Side-chain swaps in a minibinder against a SnoaL-like protein

The binder covered a largely nonpolar surface of a SnoaL-like domain-containing protein from Mycobacteriaceae, spanning a helix, several strands and a loop between strands. Its 63 residues formed two helices and a C-terminal tail. All structures and outcomes were computed, and none was tested by experiment.

Target: MVVDEARLELMLARDELHALVTSYCRAVDRADYEGLREMYHPDATDSHGSFSTGGVEQFIAQLQAAQPYVRVSQHNITTTNFVVAGEKAHGEVYCLVFHTFAGPDHDVDVIIGGRYLDEYTRHDGRWKFSRRTIVADWAYQNDPSRLDFGHPSTRGSLRGKPGRDDPSIGLFCPPSG

Starting binder: SSFEEQLKKAEEMQKKVEKAKKKVKELKESGSDSGSIEEAKKEFQSALVEWLMNLTLFNFDSS

The two are predicted to dock like this:
């Protein structure tokens, strides 16, 4: 039976793009800055022997500086629409993003419904972000935060944490041997 | 580039947050009245939320 390679490549590209956008969510929620760095098209590839310098490093530095003020971070991808043409692609990627931020006296919740309008380029066999425009469709805020970690419905469960202290950190390590 | 513009904006917001945080600390240490301290805390929180939401809504290469 002959497989239509063009259709197969399109299916694989859409799957890889979906994995890219969901990996972004995990990277920012878990403070995986090395993983995040790898998702962007390199700004500079041969500048004085250093790994990529420029805008992505400055963005990551901002995220690092913000980390102490984040109590909860959860990015969720919902509807995805991808268009693939050779080594380039576009995406309309819906997201639900929940944050709780630490204020001076009390925490604040901010909940965004939005869309990433993305352009992607395949680089060294991997899809990477080349452009992102965010559309904020709606936002809700609780000031002060209404988050209840003592809620009876979740009391017996492991508590999620922003960054690297989350229970999921070991989940994606390959098994030894 | 628009990426560079967004990073400059984020840096300005971060500086505003640090200035507001320092003002709260200074007013507390000087024994200022509670009304002045509360107003400074509101400014700090507002600046903080603005900066963090800008990072959440961060564009790459917008025109």
């Amino acid at each position: 039976m002959v497989v239509d390679e063009a259709r197969l490549e399109l299916m694989l590209a859409r799957d890889e793009l979906h994995a890219l956008v969901t990996s972004y969510c995990r990277a920012v929620d878990r403070a995986d800055y090395e993983g995040l760095r790898e998702m962007y098209h390199p700004d500079a590839t041969d500048s004085h022997g250093s790994f990529s310098t420029g805008g992505v490093e400055q963005f990551i530095a901002q995220l690092q500086a913000a980390q102490p003020y984040v109590r909860v971070s959860q990015h969720n991808i919902t509807t995805t629409n991808f268009v693939v043409a050779g080594e380039k692609a576009h995406g309309e990627v819906y997201c639900l993003v929940f944050h709780t931020f630490a204020g001076p006296d009390h925490d604040v919740d901010v909940i965004i419904g939005g869309r990433y309008l993305d352009e992607y380029t395949r680089h060294d066999g991997r899809w990477k972000f080349s452009r992102r425009t965010i559309v904020a469709d709606w936002a809700y805020q609780n000031d002060p935060s209404r988050l209840d970690f003592g809620h009876p419905s979740t009391r017996g469960s492991l508590r999620g944490k922003p960054g690297r202290d989350d229970p999921s950190i070991g989940l994606f390590c390959p098994p030894s041997g | 580039s628009s990426f560079e513009e967004q990073l400059k904006k984020a840096e300005e917001m971060q500086k505003k947050v640090e200035k507001a945080k320092k003002k709260v600390k200074e007013l507390k240490e000087s024994g200022s009245d509670s009304g002045s301290i509360e107003e400074a805390k509101k400014e700090f929180q507002s600046a903080l939320v603005e900066w963090l939401m800008n990072l959440t809504l961060f564009n790459f290469d917008s025109s």

Each design introduced swaps into the best binder so far, called the reference, and was compared with it.

Design 1. The swaps p.Ala10Ile and p.Lys41His were predicted to be neutral, and the reference stayed. In helix 1, Ile10 lay against target Gln62 as alanine had. In helix 2, His41 gave up lysine's salt bridge to target Asp105, suggesting that this ion pair was dispensable or its loss offset.

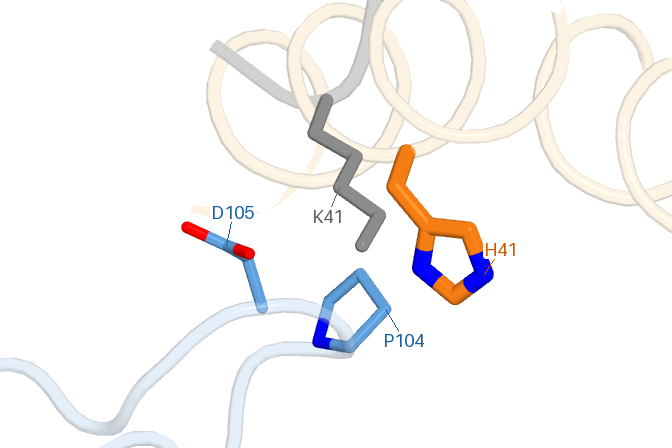
The p.Lys41His swap beside target Pro104 and Asp105, with the old side chain gray, the new orange and target residues blue. Each close-up shows one of several predicted models, with close polar atoms joined by dashes; the description keeps to bonds found in a majority of the models.

Design 2. With p.Glu11Gln and p.Glu38Leu, predicted affinity was essentially unchanged, as was the reference. Binder Gln11 gained a hydrogen bond to target Gln58, and Leu38 removed a negative charge near target Asp105. Neither apparent advantage registered, perhaps because water screens such peripheral interactions.

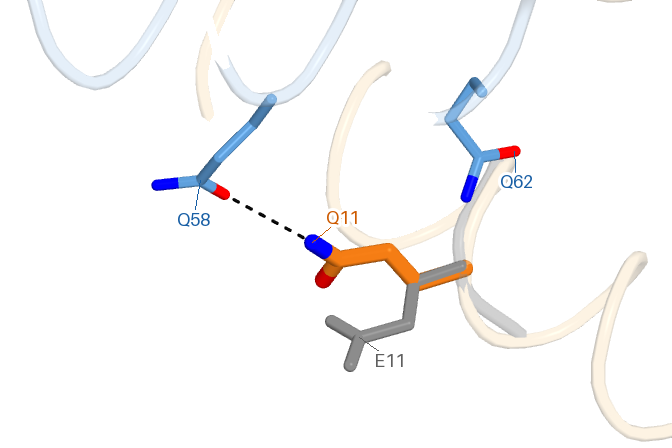
The p.Glu11Gln swap with target Gln58 and Gln62.

Design 3. Combining p.Leu48Tyr and p.Leu57Met in helix 2 made predicted binding much weaker. Binder Tyr48 still touched target Tyr69 and added hydrogen bonds to the backbone of Ala102 and Gly103, while Met57 sat closer against target Ile112, Ile134 and Ala136. However, binder Lys21 and Gln45 lost hydrogen bonds to target Tyr69 and Asp143, respectively, so the added bulk may have disturbed the fit.

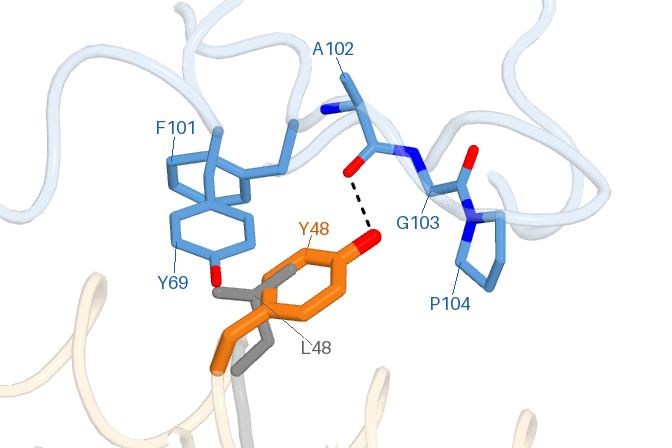
The p.Leu48Tyr swap with target Tyr69, Ala102 and Gly103.

Design 4. Predicted binding was stronger with p.Gln45Leu and p.Phe58Met, and this became the reference. Binder Leu45 traded hydrogen bonds to target His106 and Asp143 for packing against His106, still touching Pro104 and Val108. In the tail, Met58 retained the contact with target Phe59. Leucine plausibly suited the partly nonpolar loop, although either swap could have been responsible.

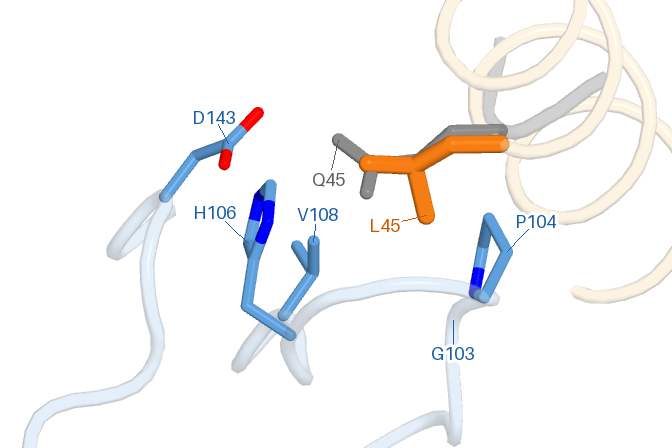
The p.Gln45Leu swap with target Pro104, His106, Val108 and Asp143.

Design 5. Adding p.Gln14His and p.Ser62Pro raised predicted affinity, and both were carried into a new reference. Binder His14 lost glutamine's hydrogen bond to target Gln62, and Pro62 lost serine's bonds to target Ser130. Elsewhere, binder Glu18 gained a hydrogen bond to target Tyr69, and Asp61 a salt bridge to target Arg131. Proline may have helped by restraining the tail.

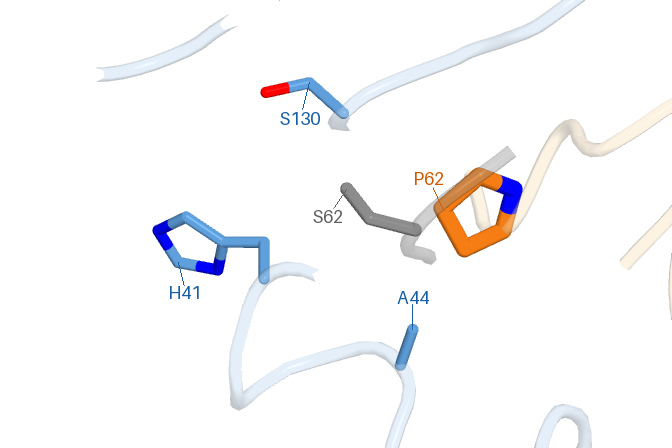
The p.Ser62Pro swap near target Ala44 and Ser130.

Design 6. The pair p.Ala10Gln and p.Phe60Asn was computed to be strongly unfavorable. Binder Gln10 added a hydrogen bond to target Gln62. Phe60 had nestled among target Tyr40, Ala44 and Phe129 to Arg132; Asn60 kept the backbone bond to Arg132 but little of that packing. A small amide was probably a poor substitute for the ring.

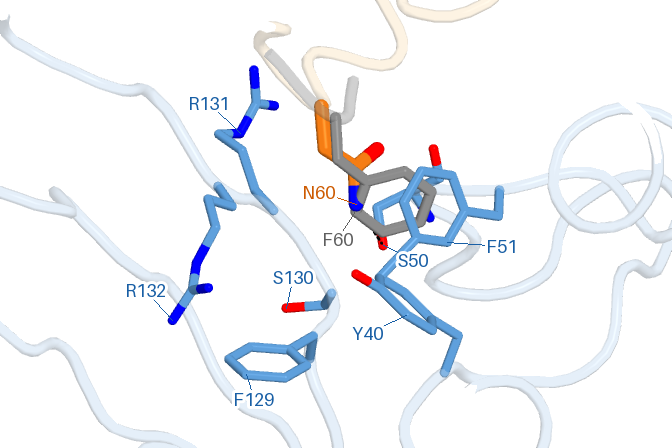
The p.Phe60Asn swap with target Tyr40, Phe129 and Arg132.

Design 7. Predicted affinity was far lower with p.Trp51Val and p.Thr56Val, and no reliable binding mode emerged. In the reference, binder Trp51 had donated a hydrogen bond to target Gln62 and covered Ala65, Ala66 and Tyr69, while Thr56 met target His99. Valine offered neither the indole's breadth nor threonine's hydroxyl.

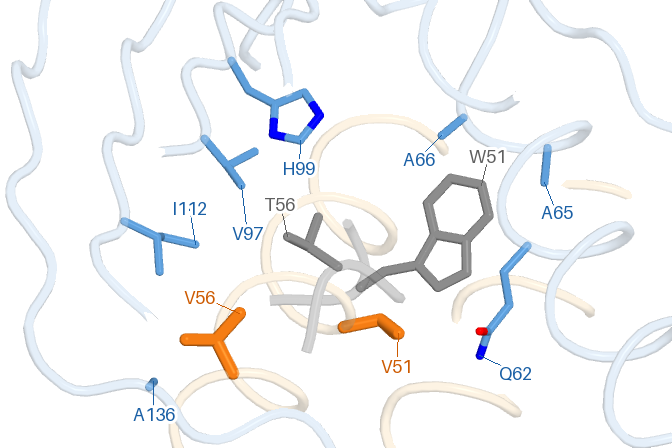
The p.Trp51Val and p.Thr56Val swaps with target Gln62, Ala65, Ala66 and His99.

Design 8. Together, p.Leu55Phe and p.Asp61Gly were predicted to be highly deleterious. Binder Phe55 extended leucine's contact with target Gln62 to Phe59, but Gly61 forfeited the salt bridge to target Arg131. Glycine may also have loosened the tail, since neighboring Phe60 lost contact with target Ser130.

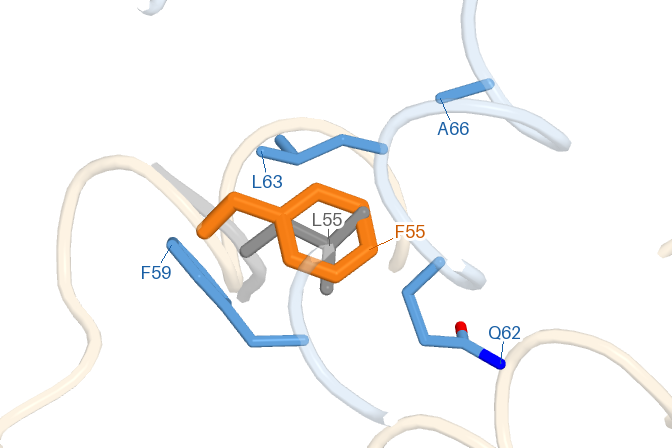
The p.Leu55Phe swap with target Phe59 and Gln62.

Design 9. The swaps p.Leu7Tyr and p.Leu48Tyr greatly weakened predicted binding, leaving the binder's placement uncertain. Its Leu7 had rested on target Gly55, Gln58 and Phe59, and its Leu48 on target Tyr69. Either site may have lacked room for a phenolic ring.

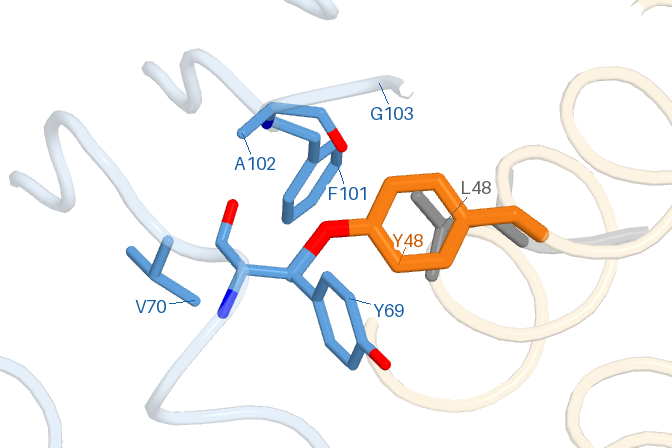
The p.Leu48Tyr swap with target Tyr69, Phe101 and Ala102.

Design 10. With p.Leu45Pro and p.Phe60Tyr, predicted affinity fell sharply. Binder Pro45 only grazed target Pro104, His106 and Val108, where leucine had packed, and proline tends to disrupt helices. Tyr60 preserved most of phenylalanine's contacts, making proline the likelier cause, though a cost from the hydroxyl was not excluded.

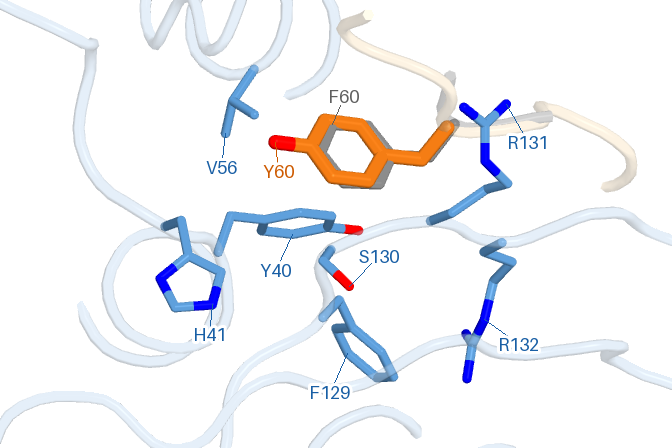
The p.Phe60Tyr swap with target Tyr40, Val56 and Phe129 to Arg132.

Design 11. Predicted binding was weaker after p.Leu45Tyr and p.Pro62Ile. Binder Tyr45 kept leucine's partners and added hydrogen bonds to target Asp105 and His106. Ile62, unlike proline, touched target Tyr40 and formed a backbone bond with Ser130. These gains did not explain the decline, although binder Lys41 lost its contact with target Pro104.

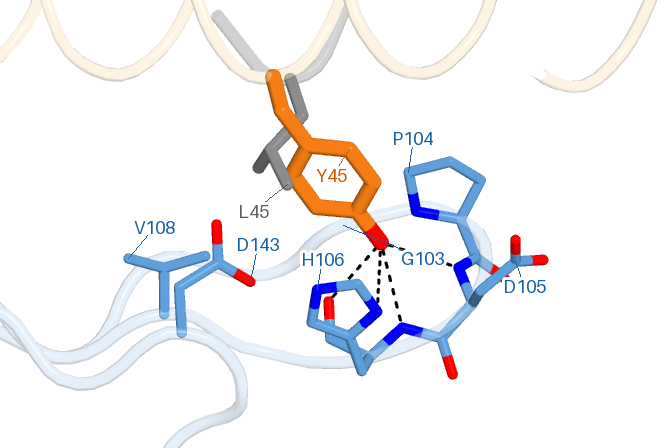
The p.Leu45Tyr swap with target Pro104, Asp105, His106 and Val108.

Design 12. Introducing p.Phe44Pro and p.Leu48Phe was computed to be very unfavorable, and no dependable complex was modelled. Both original side chains had met target Tyr69, with binder Phe44 also reaching target Pro104. Proline removed that span and may have distorted helix 2, while phenylalanine enlarged the residue one turn along.

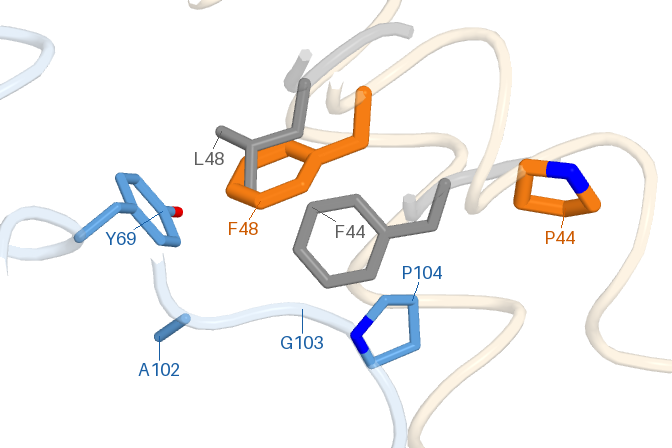
The p.Phe44Pro and p.Leu48Phe swaps with target Tyr69 and Pro104.

Design 13. For p.Phe3His and p.Leu48Arg, predicted affinity was much lower, and the binder could not be placed with confidence. Its Phe3 had covered target Gly55, Val56 and Phe59, and its Leu48 had met target Tyr69. Both swaps brought polarity into hydrophobic contacts, where shedding water would presumably be costly.

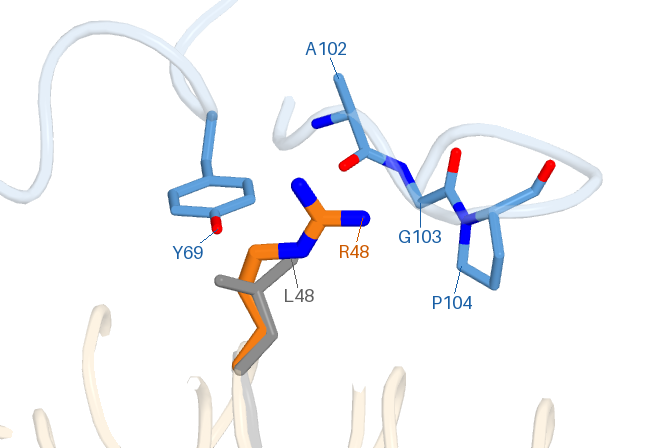
The p.Leu48Arg swap, laid onto the reference pose, with target Tyr69 and Pro104.

Design 14. The combination of p.Phe44Leu and p.Phe60Asn left predicted binding far weaker. Binder Leu44 reached target Pro104 but no longer Tyr69. Asn60 formed a hydrogen bond to target Tyr40 yet abandoned most of the ring's packing. As in design 6, its surviving backbone bond to target Arg132 appeared insufficient.

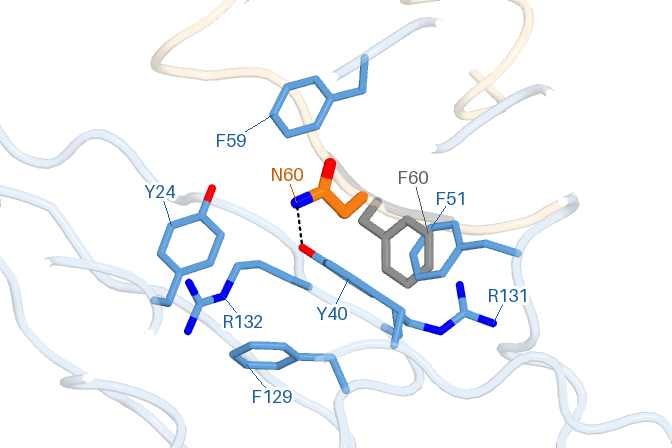
The p.Phe60Asn swap with target Tyr40, Phe51 and Arg132.

Design 15. The swaps p.Lys21Arg and p.Pro62Thr were predicted to be deleterious. Binder Arg21 lost lysine's hydrogen bond to target Tyr69, while Thr62 restored bonding to target Ser130. Serine, isoleucine and threonine had thus each bonded to Ser130 in designs with lower predicted affinity than the reference, hinting that proline's rigidity mattered more.

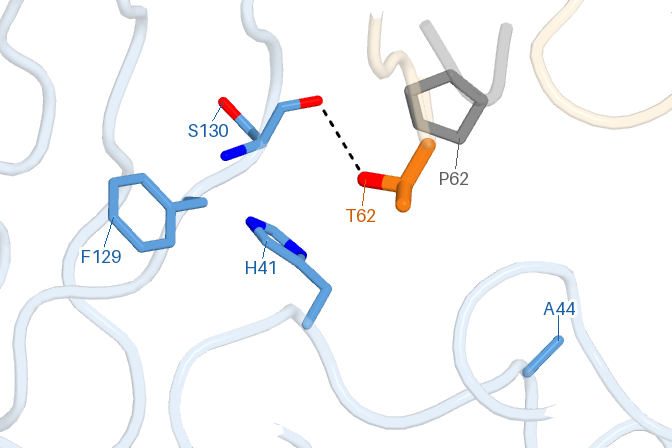
The p.Pro62Thr swap with target Ala44 and Ser130.

Design 16. Predicted affinity dropped steeply with p.Phe44Ile and p.Leu57Tyr. Binder Ile44, like leucine before it, missed target Tyr69. Tyr57 pressed against target Ile112 and Ile134, which leucine had only brushed. The binder shifted, possibly to accommodate this ring, and its Phe3 left target Val56 and Phe59.

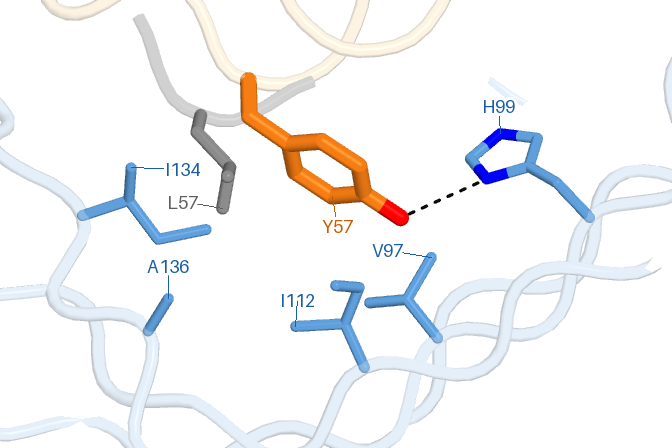
The p.Leu57Tyr swap with target Ile112, Ile134 and Ala136.

Design 17. Pairing p.Leu48Phe with p.Trp51Val was computed to be markedly unfavorable and yielded no trustworthy binding geometry. Both original side chains had leaned on target Tyr69. Enlarging one evidently did not compensate for shrinking the other, perhaps because tryptophan also engaged target Gln62, Ala65 and Ala66.

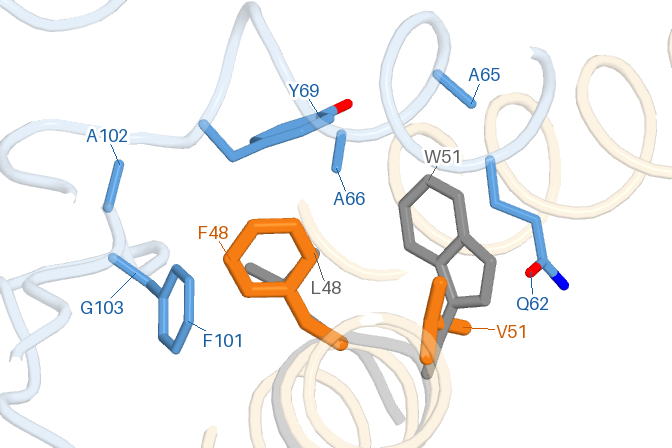
The p.Leu48Phe and p.Trp51Val swaps with target Gln62, Ala65, Ala66 and Tyr69.

Design 18. With p.Phe3Ile and p.Leu55Lys, predicted binding was much weaker. Binder Ile3 touched target Phe51 in place of Gly55, Val56 and Phe59. Lys55 moved from target Gln62 to Leu63 and Ala66, setting a charge among nonpolar residues with no salt bridge, a probable penalty.

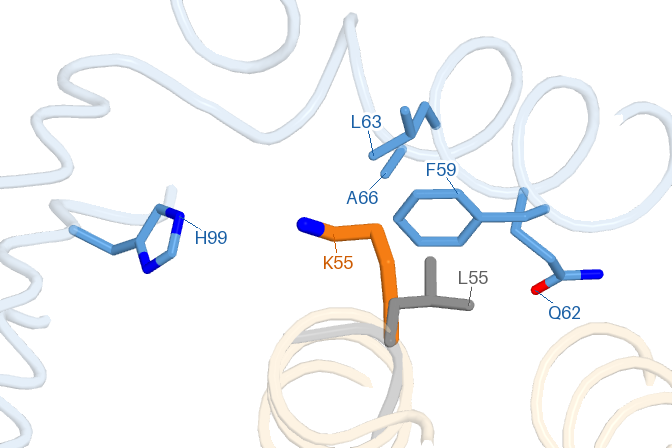
The p.Leu55Lys swap with target Gln62, Leu63 and Ala66.

Design 5 was the best overall, carrying p.Gln14His, p.Gln45Leu, p.Phe58Met and p.Ser62Pro. Its interface was modelled with confidence, and its predicted binding was far stronger than that of the starting binder.

Final binder: SSFEEQLKKAEEMHKKVEKAKKKVKELKESGSDSGSIEEAKKEFLSALVEWLMNLTLMNFDPS

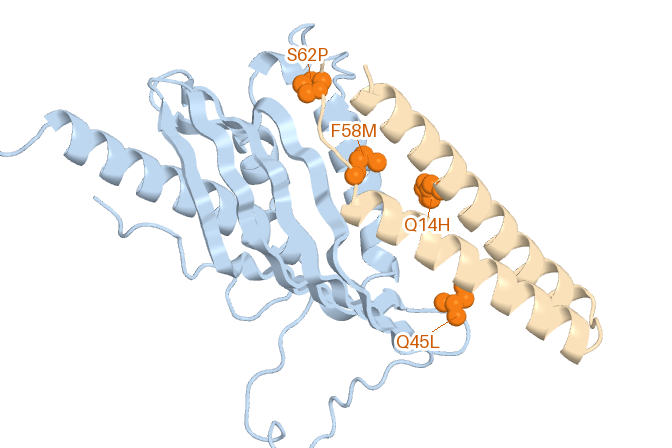
The final complex, with the target pale blue, the binder pale orange and the changed side chains as orange spheres.

Because swaps came in pairs, preferences at single positions remained inferences. The predictions favored a hydrophobic binder face with aromatic side chains at four sites: Phe3 on target Val56 and Phe59, Phe44 between target Tyr69 and Pro104, Trp51 along the target helix, and Phe60 beside target Tyr40 and Arg132. Leucine was favored at binder positions 7, 45, 48, 55 and 57, with methionine accommodated at 58 and proline at 62. The favored polar contacts joined binder Glu18 and Lys21 to target Tyr69, and binder Asp61 to target Arg131. Binder Leu52, Met53 and Asn59 also lined the interface but were never varied.

The predictions argued against shrinking the aromatic residues, enlarging Leu48 or Leu57, placing proline within helix 2, and putting charge at binder positions 48 or 55. On this surface, they favored well-fitted nonpolar packing over additional hydrogen bonds.